Client: The target is a carboxymuconolactone decarboxylase family protein from Deinococcus.

Target sequence: MWESGGIRLTDRERHTIPLGMLAALGREKELGGHVRATANRGVSERDLSDVLQWVAIYAGVPAALGAFNTARRVYTEKPEG

Starting minibinder: MSRKTLAVLNLLRSGPIYYGVDMESAEKALRAAVEKSVKEGKSADEIIEIVKKYLSPEQLDEVRFMIDFILL

This is the structural model for those sequences.
Amino acid sequence: MWESGGIRLTDRERHTIPLGMLAALGREKELGGHVRATANRGVSERDLSDVLQWVAIYAGVPAALGAFNTARRVYTEKPEG
Amino acid sequence: MSRKTLAVLNLLRSGPIYYGVDMESAEKALRAAVEKSVKEGKSADEIIEIVKKYLSPEQLDEVRFMIDFILL
């Protein structure tokens, strides 16, 4: 039995895919906003780690360094409350 | 080579990380140390202690975070 259409992306995939794209493109300001926006919506630090590992392997090291530094800034800044 | 090992190695090989030694010696030491350390589950601090003679002092905090984050 063939299956109907493709499987839609999960919510986590819909959040992590833009993170990978922004990281790979060097869009560091937008990346930081997205990391912050998704941190409490099912994208763990471990998920972001996996995304950035792929960036380091496939998108090139300059983009990866910027992305890791962006993640560092977001995860080491003090929460407002 | 695992994804984590390759990512750590790529970051360590890529930029201002190689100092004070020839590149061939540094690459051999880094490859061996990173692969063994990731396989053994060592922390970022433990990995840095093994490879820090190839790093400048100003890089240590940035490199530590990157390795910690990769190893999550």

Consultant: Every structure and outcome here is a computed prediction, untested by experiment.

Client: The binder's A7 rests on target Q53, and its last residue, L72, touches target E45 and hydrogen-bonds to R46 through the backbone. Does A7M+L72W make a better binder?

Consultant: No, a worse one, as predicted. The mutant has no reliable placement on the target. Both side chains grow, so crowding is possible, but either mutation could be responsible.

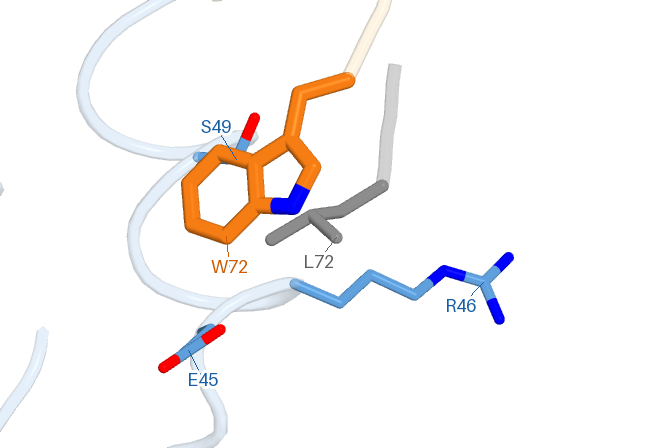
L72W beside target E45, R46 and S49, with the old side chain gray, the new one orange and target residues blue. Dashes in these pictures mark polar contacts in a single prediction; the text counts only contacts that most of the models share.

Client: In the binder's fourth helix, F69 nestles among target L48, S49, L52, F68, A71 and Y75, while I70 meets Q53 and F68. Their backbones hydrogen-bond to S49, and I70's also to Q53. Is F69P+I70F likely to be stickier?

Consultant: No, likely less sticky, with no clear binding mode. Proline removes an aromatic ring from a largely hydrophobic pocket and may distort the helix.

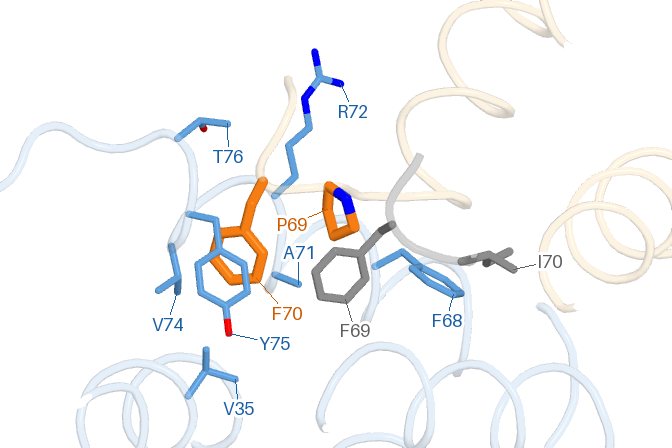
F69P+I70F overlaid on the incumbent's pose, near target F68, A71, R72 and Y75.

Client: True or false: F69Q+I70S, at those same pocket positions, changes binding very little.

Consultant: False; predicted binding deteriorates, and the mutant finds no dependable fit. Two polar side chains probably cover this greasy patch poorly.

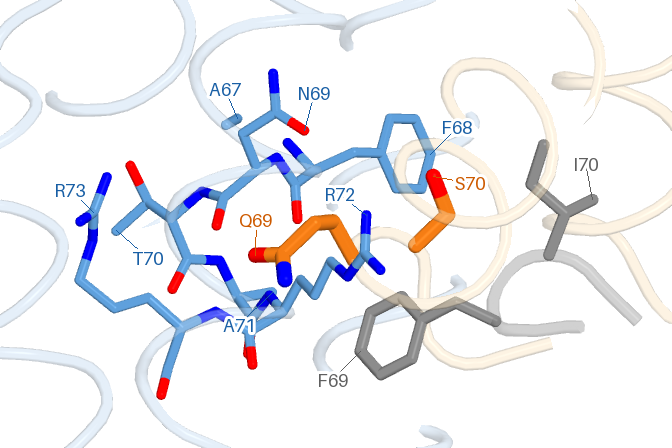
F69Q+I70S overlaid on the incumbent's pose, near target F68, N69, A71 and R72.

Client: The binder's A7 lies against target Q53, and its D61 only grazes target R72. Does A7S+D61F weaken the hold?

Consultant: Yes, the predicted hold is reduced, and the docking is uncertain. Phenylalanine removes a negative charge near an arginine, while serine is less helix-friendly than alanine. Either might matter.

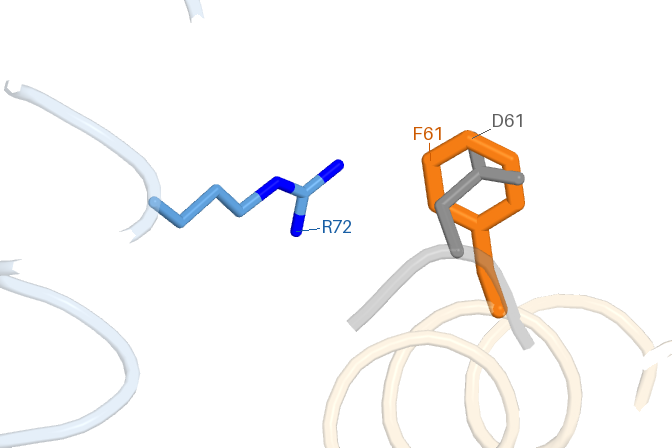
D61F overlaid on the incumbent's pose, near target R72.

Client: The binder's E62 hydrogen-bonds to target N69. Does A7R+E62N, which also changes the alanine facing Q53, improve the binder?

Consultant: No, it is predicted to be worse, with no trustworthy arrangement. Arginine may be too bulky at position 7, or asparagine too short to reach N69.

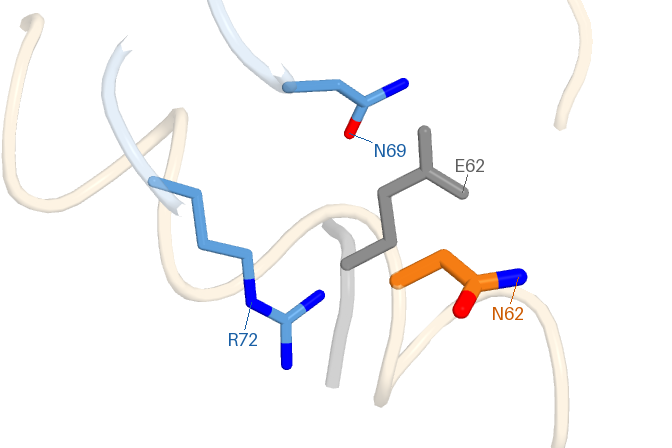
E62N overlaid on the incumbent's pose, near target N69 and R72.

Client: The binder's F65 lies against target R72, and I70 makes those backbone bonds to S49 and Q53. Is F65M+I70P likely to add stickiness?

Consultant: No, it likely loses some, and its position is unresolved. Methionine lacks a flat ring to lay against arginine, and proline could disturb the backbone at the helix end.

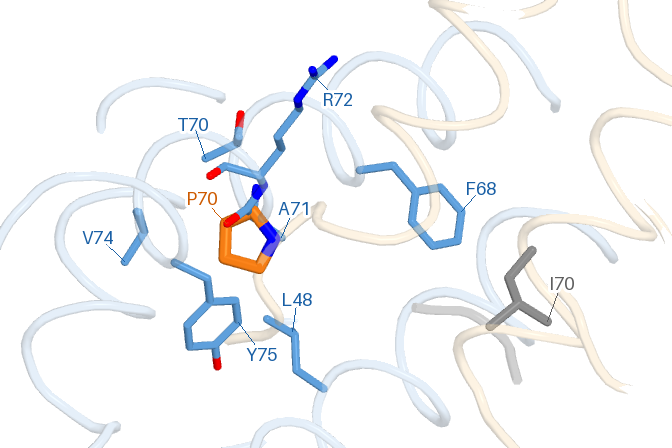
I70P overlaid on the incumbent's pose, near target L48, F68, A71 and Y75.

Client: L11, in the binder's first helix, touches target L65 and F68. L30, in its second, has no lasting target contact. True or false: L11M+L30I makes little difference.

Consultant: False; predicted binding improves greatly, and this mutant becomes the incumbent. M11 keeps L65 and F68 and adds target A56, V61 and A64. Binder Y18 gains contact with V61, although the E62 bond to N69, M66's contact with L65 and F69's with L52 are lost. Long, flexible methionine probably fills this hydrophobic patch better. I30 still stays clear of the target, but an indirect contribution cannot be excluded.

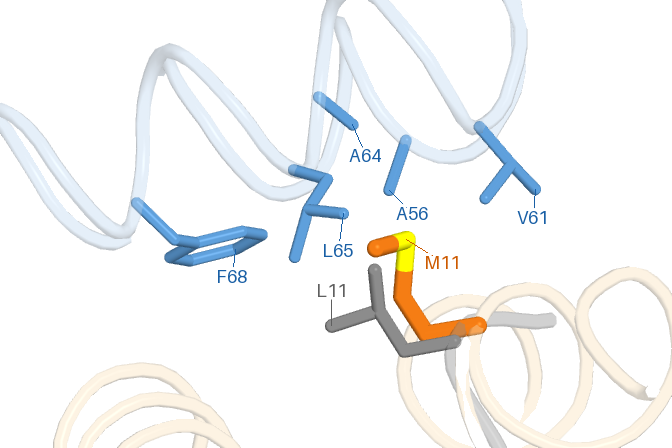
L11M among target A56, V61, A64, L65 and F68.

Client: In the incumbent, loop residue Y18 touches target V61 and P62, and L72 touches target E45 and S49. Does Y18V+L72Y loosen the grip?

Consultant: Yes, the predicted grip is far weaker, with no credible docking. Valine may fall short of the surface tyrosine reaches, or the tail may not accommodate a ring.

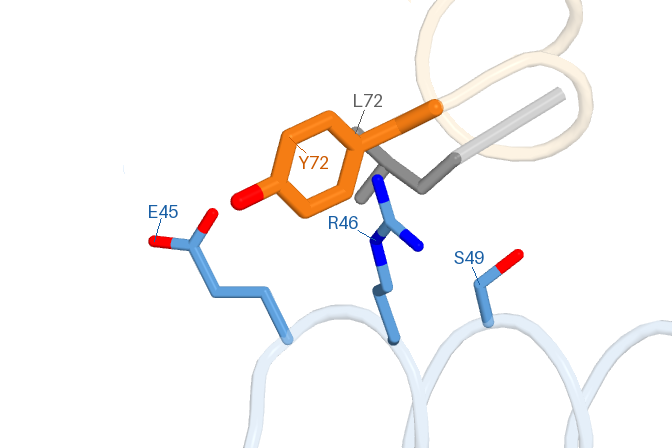
L72Y beside target E45, R46 and S49.

Client: The binder's M11 spans the target patch from A56 to F68, and I70 sits against Q53 and F68. Does M11V+I70F make a better binder?

Consultant: No, a far worse one in the predictions. V11 reaches only V61. F70 keeps the backbone bonds and the Q53 contact, but trades F68 for target L52 and A56. Despite some new packing elsewhere, binder N10 loses its bond to target A56, Y18 leaves V61, and F65 leaves A71. Valine seems too short for the patch, though F70 may also shift the fit.

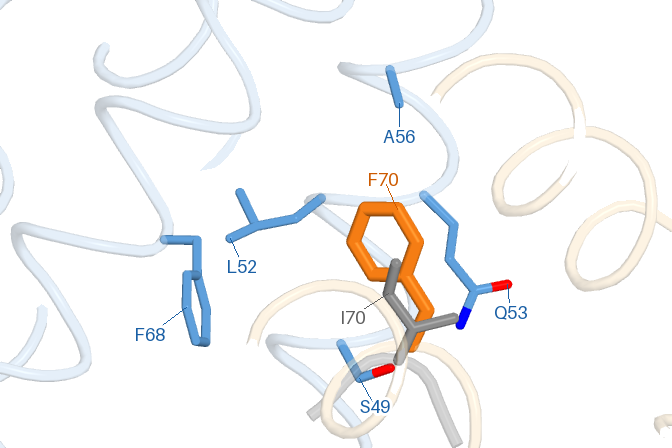
I70F among target S49, L52, Q53, A56 and F68.

Client: The binder's L6 leans on target I57, and F65 now covers target A71, R72 and T76. Is L6A+F65L likely to be stickier?

Consultant: No, likely much less sticky, and no convincing complex emerges. Both side chains shrink, presumably giving up packing on both contacting helices.

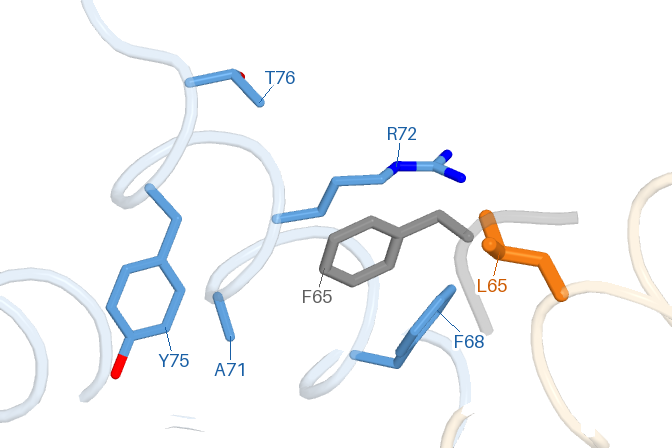
F65L near target F68, A71, R72, Y75 and T76.

Client: True or false: F65L+L72I, changing that same ring and the leucine beside target E45 and S49, barely affects binding.

Consultant: False; predicted binding falls sharply, with no settled placement. F65L is common to this mutant and the previous one, which suggests the ring matters, though it never appears alone.

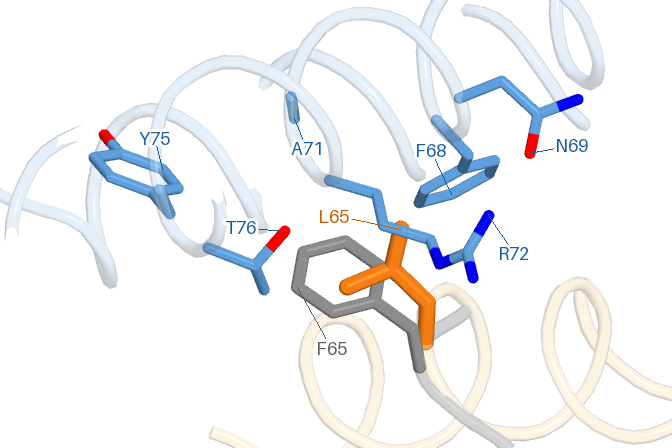
F65L overlaid on the incumbent's pose, near target A71, R72, Y75 and T76.

Client: The binder's N10 hydrogen-bonds to the backbone of target A56, and F69 fills the pocket by L48, F68 and Y75. Does N10E+F69L reduce the hold?

Consultant: Yes, the predicted hold drops steeply, and the orientation is doubtful. Glutamate cannot donate a hydrogen bond to a backbone carbonyl as asparagine can, and leucine may underfill the pocket.

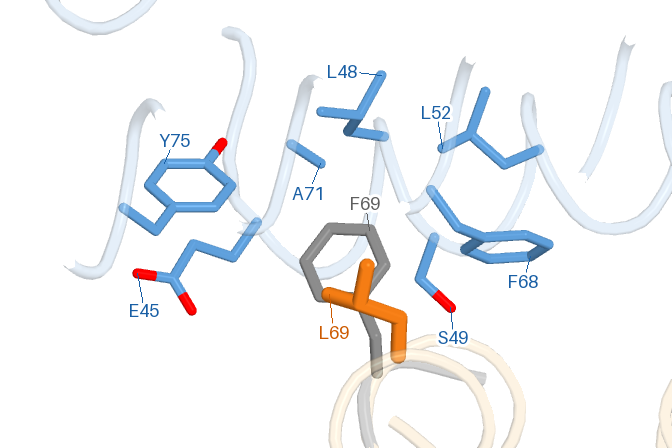
F69L overlaid on the incumbent's pose, near target L48, S49, F68, A71 and Y75.

Client: The binder's E62 now only brushes target N69 and R72. Does E62Q, together with F69Y in the pocket, give a better binder?

Consultant: No, a far worse one is predicted, without a reliable fit. Both changes are chemically modest. The pocket may have no room for a hydroxyl, or the charge near R72 may matter more than its faint contacts suggest.

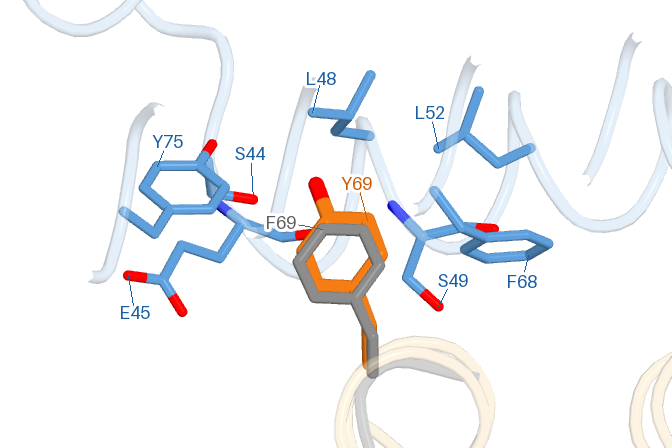
F69Y overlaid on the incumbent's pose, near target E45, L48, S49, F68 and Y75.

Client: The binder's R3 rests on target W54, and F65 on A71, R72 and T76. Is R3K+F65K likely to stick better?

Consultant: No, likely far worse, with no clear binding mode. K65 would put a positive charge beside R72, and K3 lacks arginine's flat group for lying against tryptophan.

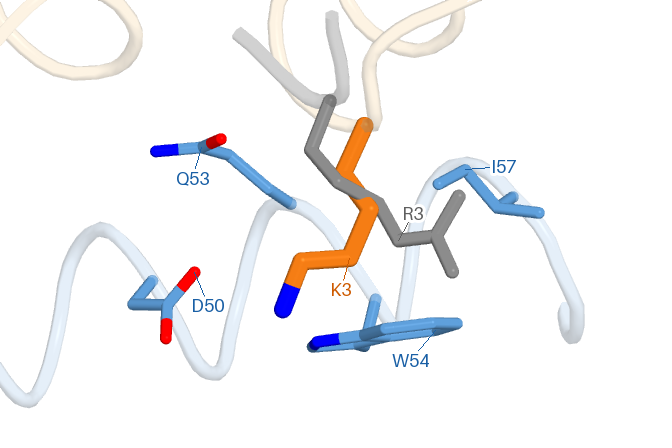
R3K near target D50, Q53, W54 and I57.

Client: Next to F65 and its patch around target R72, binder M66 touches target F68. True or false: F65W+M66V leaves binding about the same.

Consultant: False; predicted binding improves, making this the incumbent. W65 keeps A71 and R72, though not T76, and V66 keeps F68. Binder D61 gains a salt bridge to R72, while E62 meets target L65 and regains its bond to N69. The broader ring may suit the arginine, or compact valine may let the helix settle; the credit belongs to the pair.

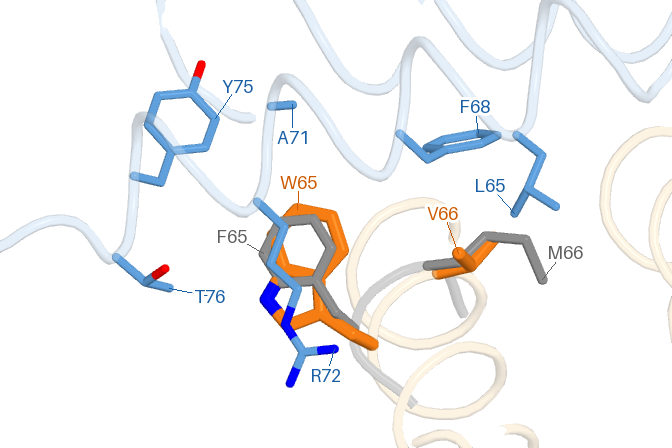
F65W+M66V near target L65, F68, A71, R72, Y75 and T76.

Client: The binder's L6 still touches target I57, and M11 the patch around V61 and L65. Does L6I+M11K weaken the hold?

Consultant: Yes, the predicted hold is much reduced, and the placement is unreliable. Lysine is long like methionine, but would bring a charge into hydrophobic surroundings, probably the larger cost.

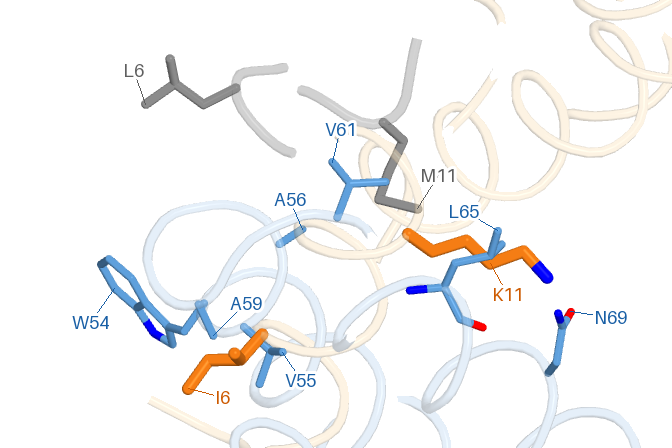
L6I+M11K overlaid on the incumbent's pose, near target W54, A56, V61 and L65.

Client: Binder V66 touches target F68, and F69 sits among target E45, L48, S49, F68, A71 and Y75. Does V66E+F69E improve the binder?

Consultant: No, it is predicted to be far worse, with no dependable docking. Burying carboxylates against nonpolar residues is costly, and E45 may repel the one at position 69.

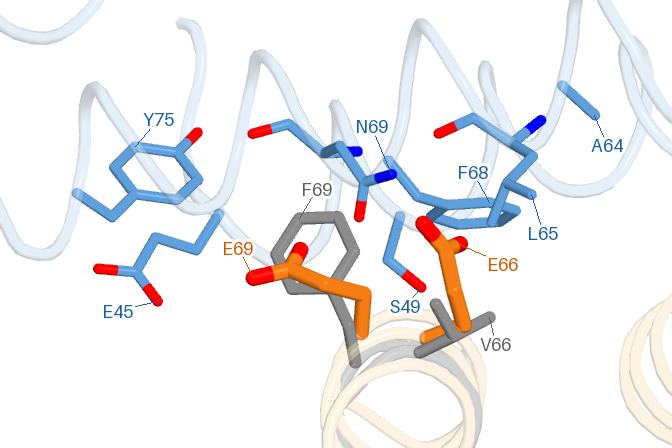
V66E+F69E overlaid on the incumbent's pose, near target E45, S49, L65, F68 and Y75.

Client: The binder's S14 touches target V61, while L72 rests on E45 and bonds to R46 through the backbone. Is S14K+L72D likely to be stickier?

Consultant: No, likely far less sticky. K14 still touches V61, but D72 only skims R46. Binder F69 loses target L48, and I70 loses its backbone bonds to S49 and Q53. Aspartate near E45 may push the tail away, although K14 could contribute.

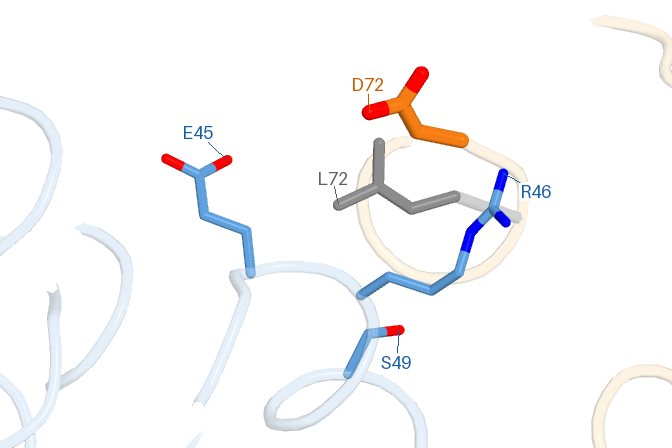
L72D beside target E45, R46 and S49.

Client: Which design comes out best overall?

Consultant: The one carrying L11M+L30I+F65W+M66V. It is predicted to bind far better than the starting design, with a confidently modelled interface.

Final sequence: MSRKTLAVLNMLRSGPIYYGVDMESAEKAIRAAVEKSVKEGKSADEIIEIVKKYLSPEQLDEVRWVIDFILL

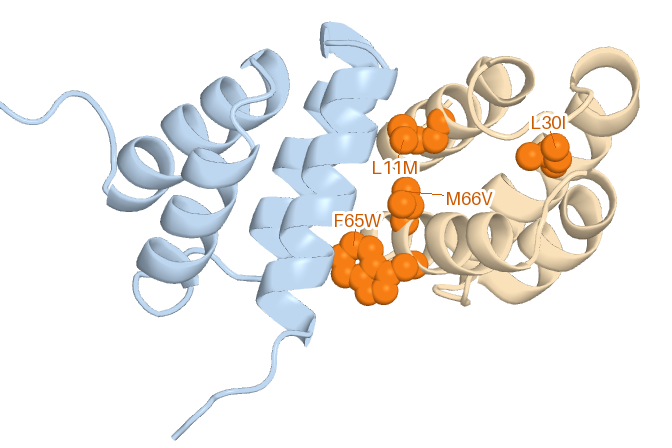
The final complex, with the target pale blue, the binder pale orange and side chains that differ from the start as orange spheres.

Client: What does this target want from a binder?

Consultant: The predictions favor hydrophobic anchors on the binder's first and fourth helices. Position 11 suits a long, uncharged side chain, methionine, reaching across target A56, V61, A64, L65 and F68. Position 69 suits phenylalanine in the pocket by L48, F68, A71 and Y75. Position 65 suits an aromatic ring against A71 and R72, best as tryptophan alongside V66. Binder V66 and I70 cover target F68, and L6 covers I57.

Polar contacts surround these anchors. Binder R3 pairs with target D50 and bonds to Q53, N10 bonds to the A56 backbone, D61 pairs with R72, and E62 bonds to N69. The backbone of the binder's tail holds target R46, S49 and Q53.

The predictions disfavor shrinking or charging the anchors, putting proline at 69 or 70, and replacing L72, particularly with an acid beside E45. Because every mutant changes two residues, these preferences are inferences from pairs.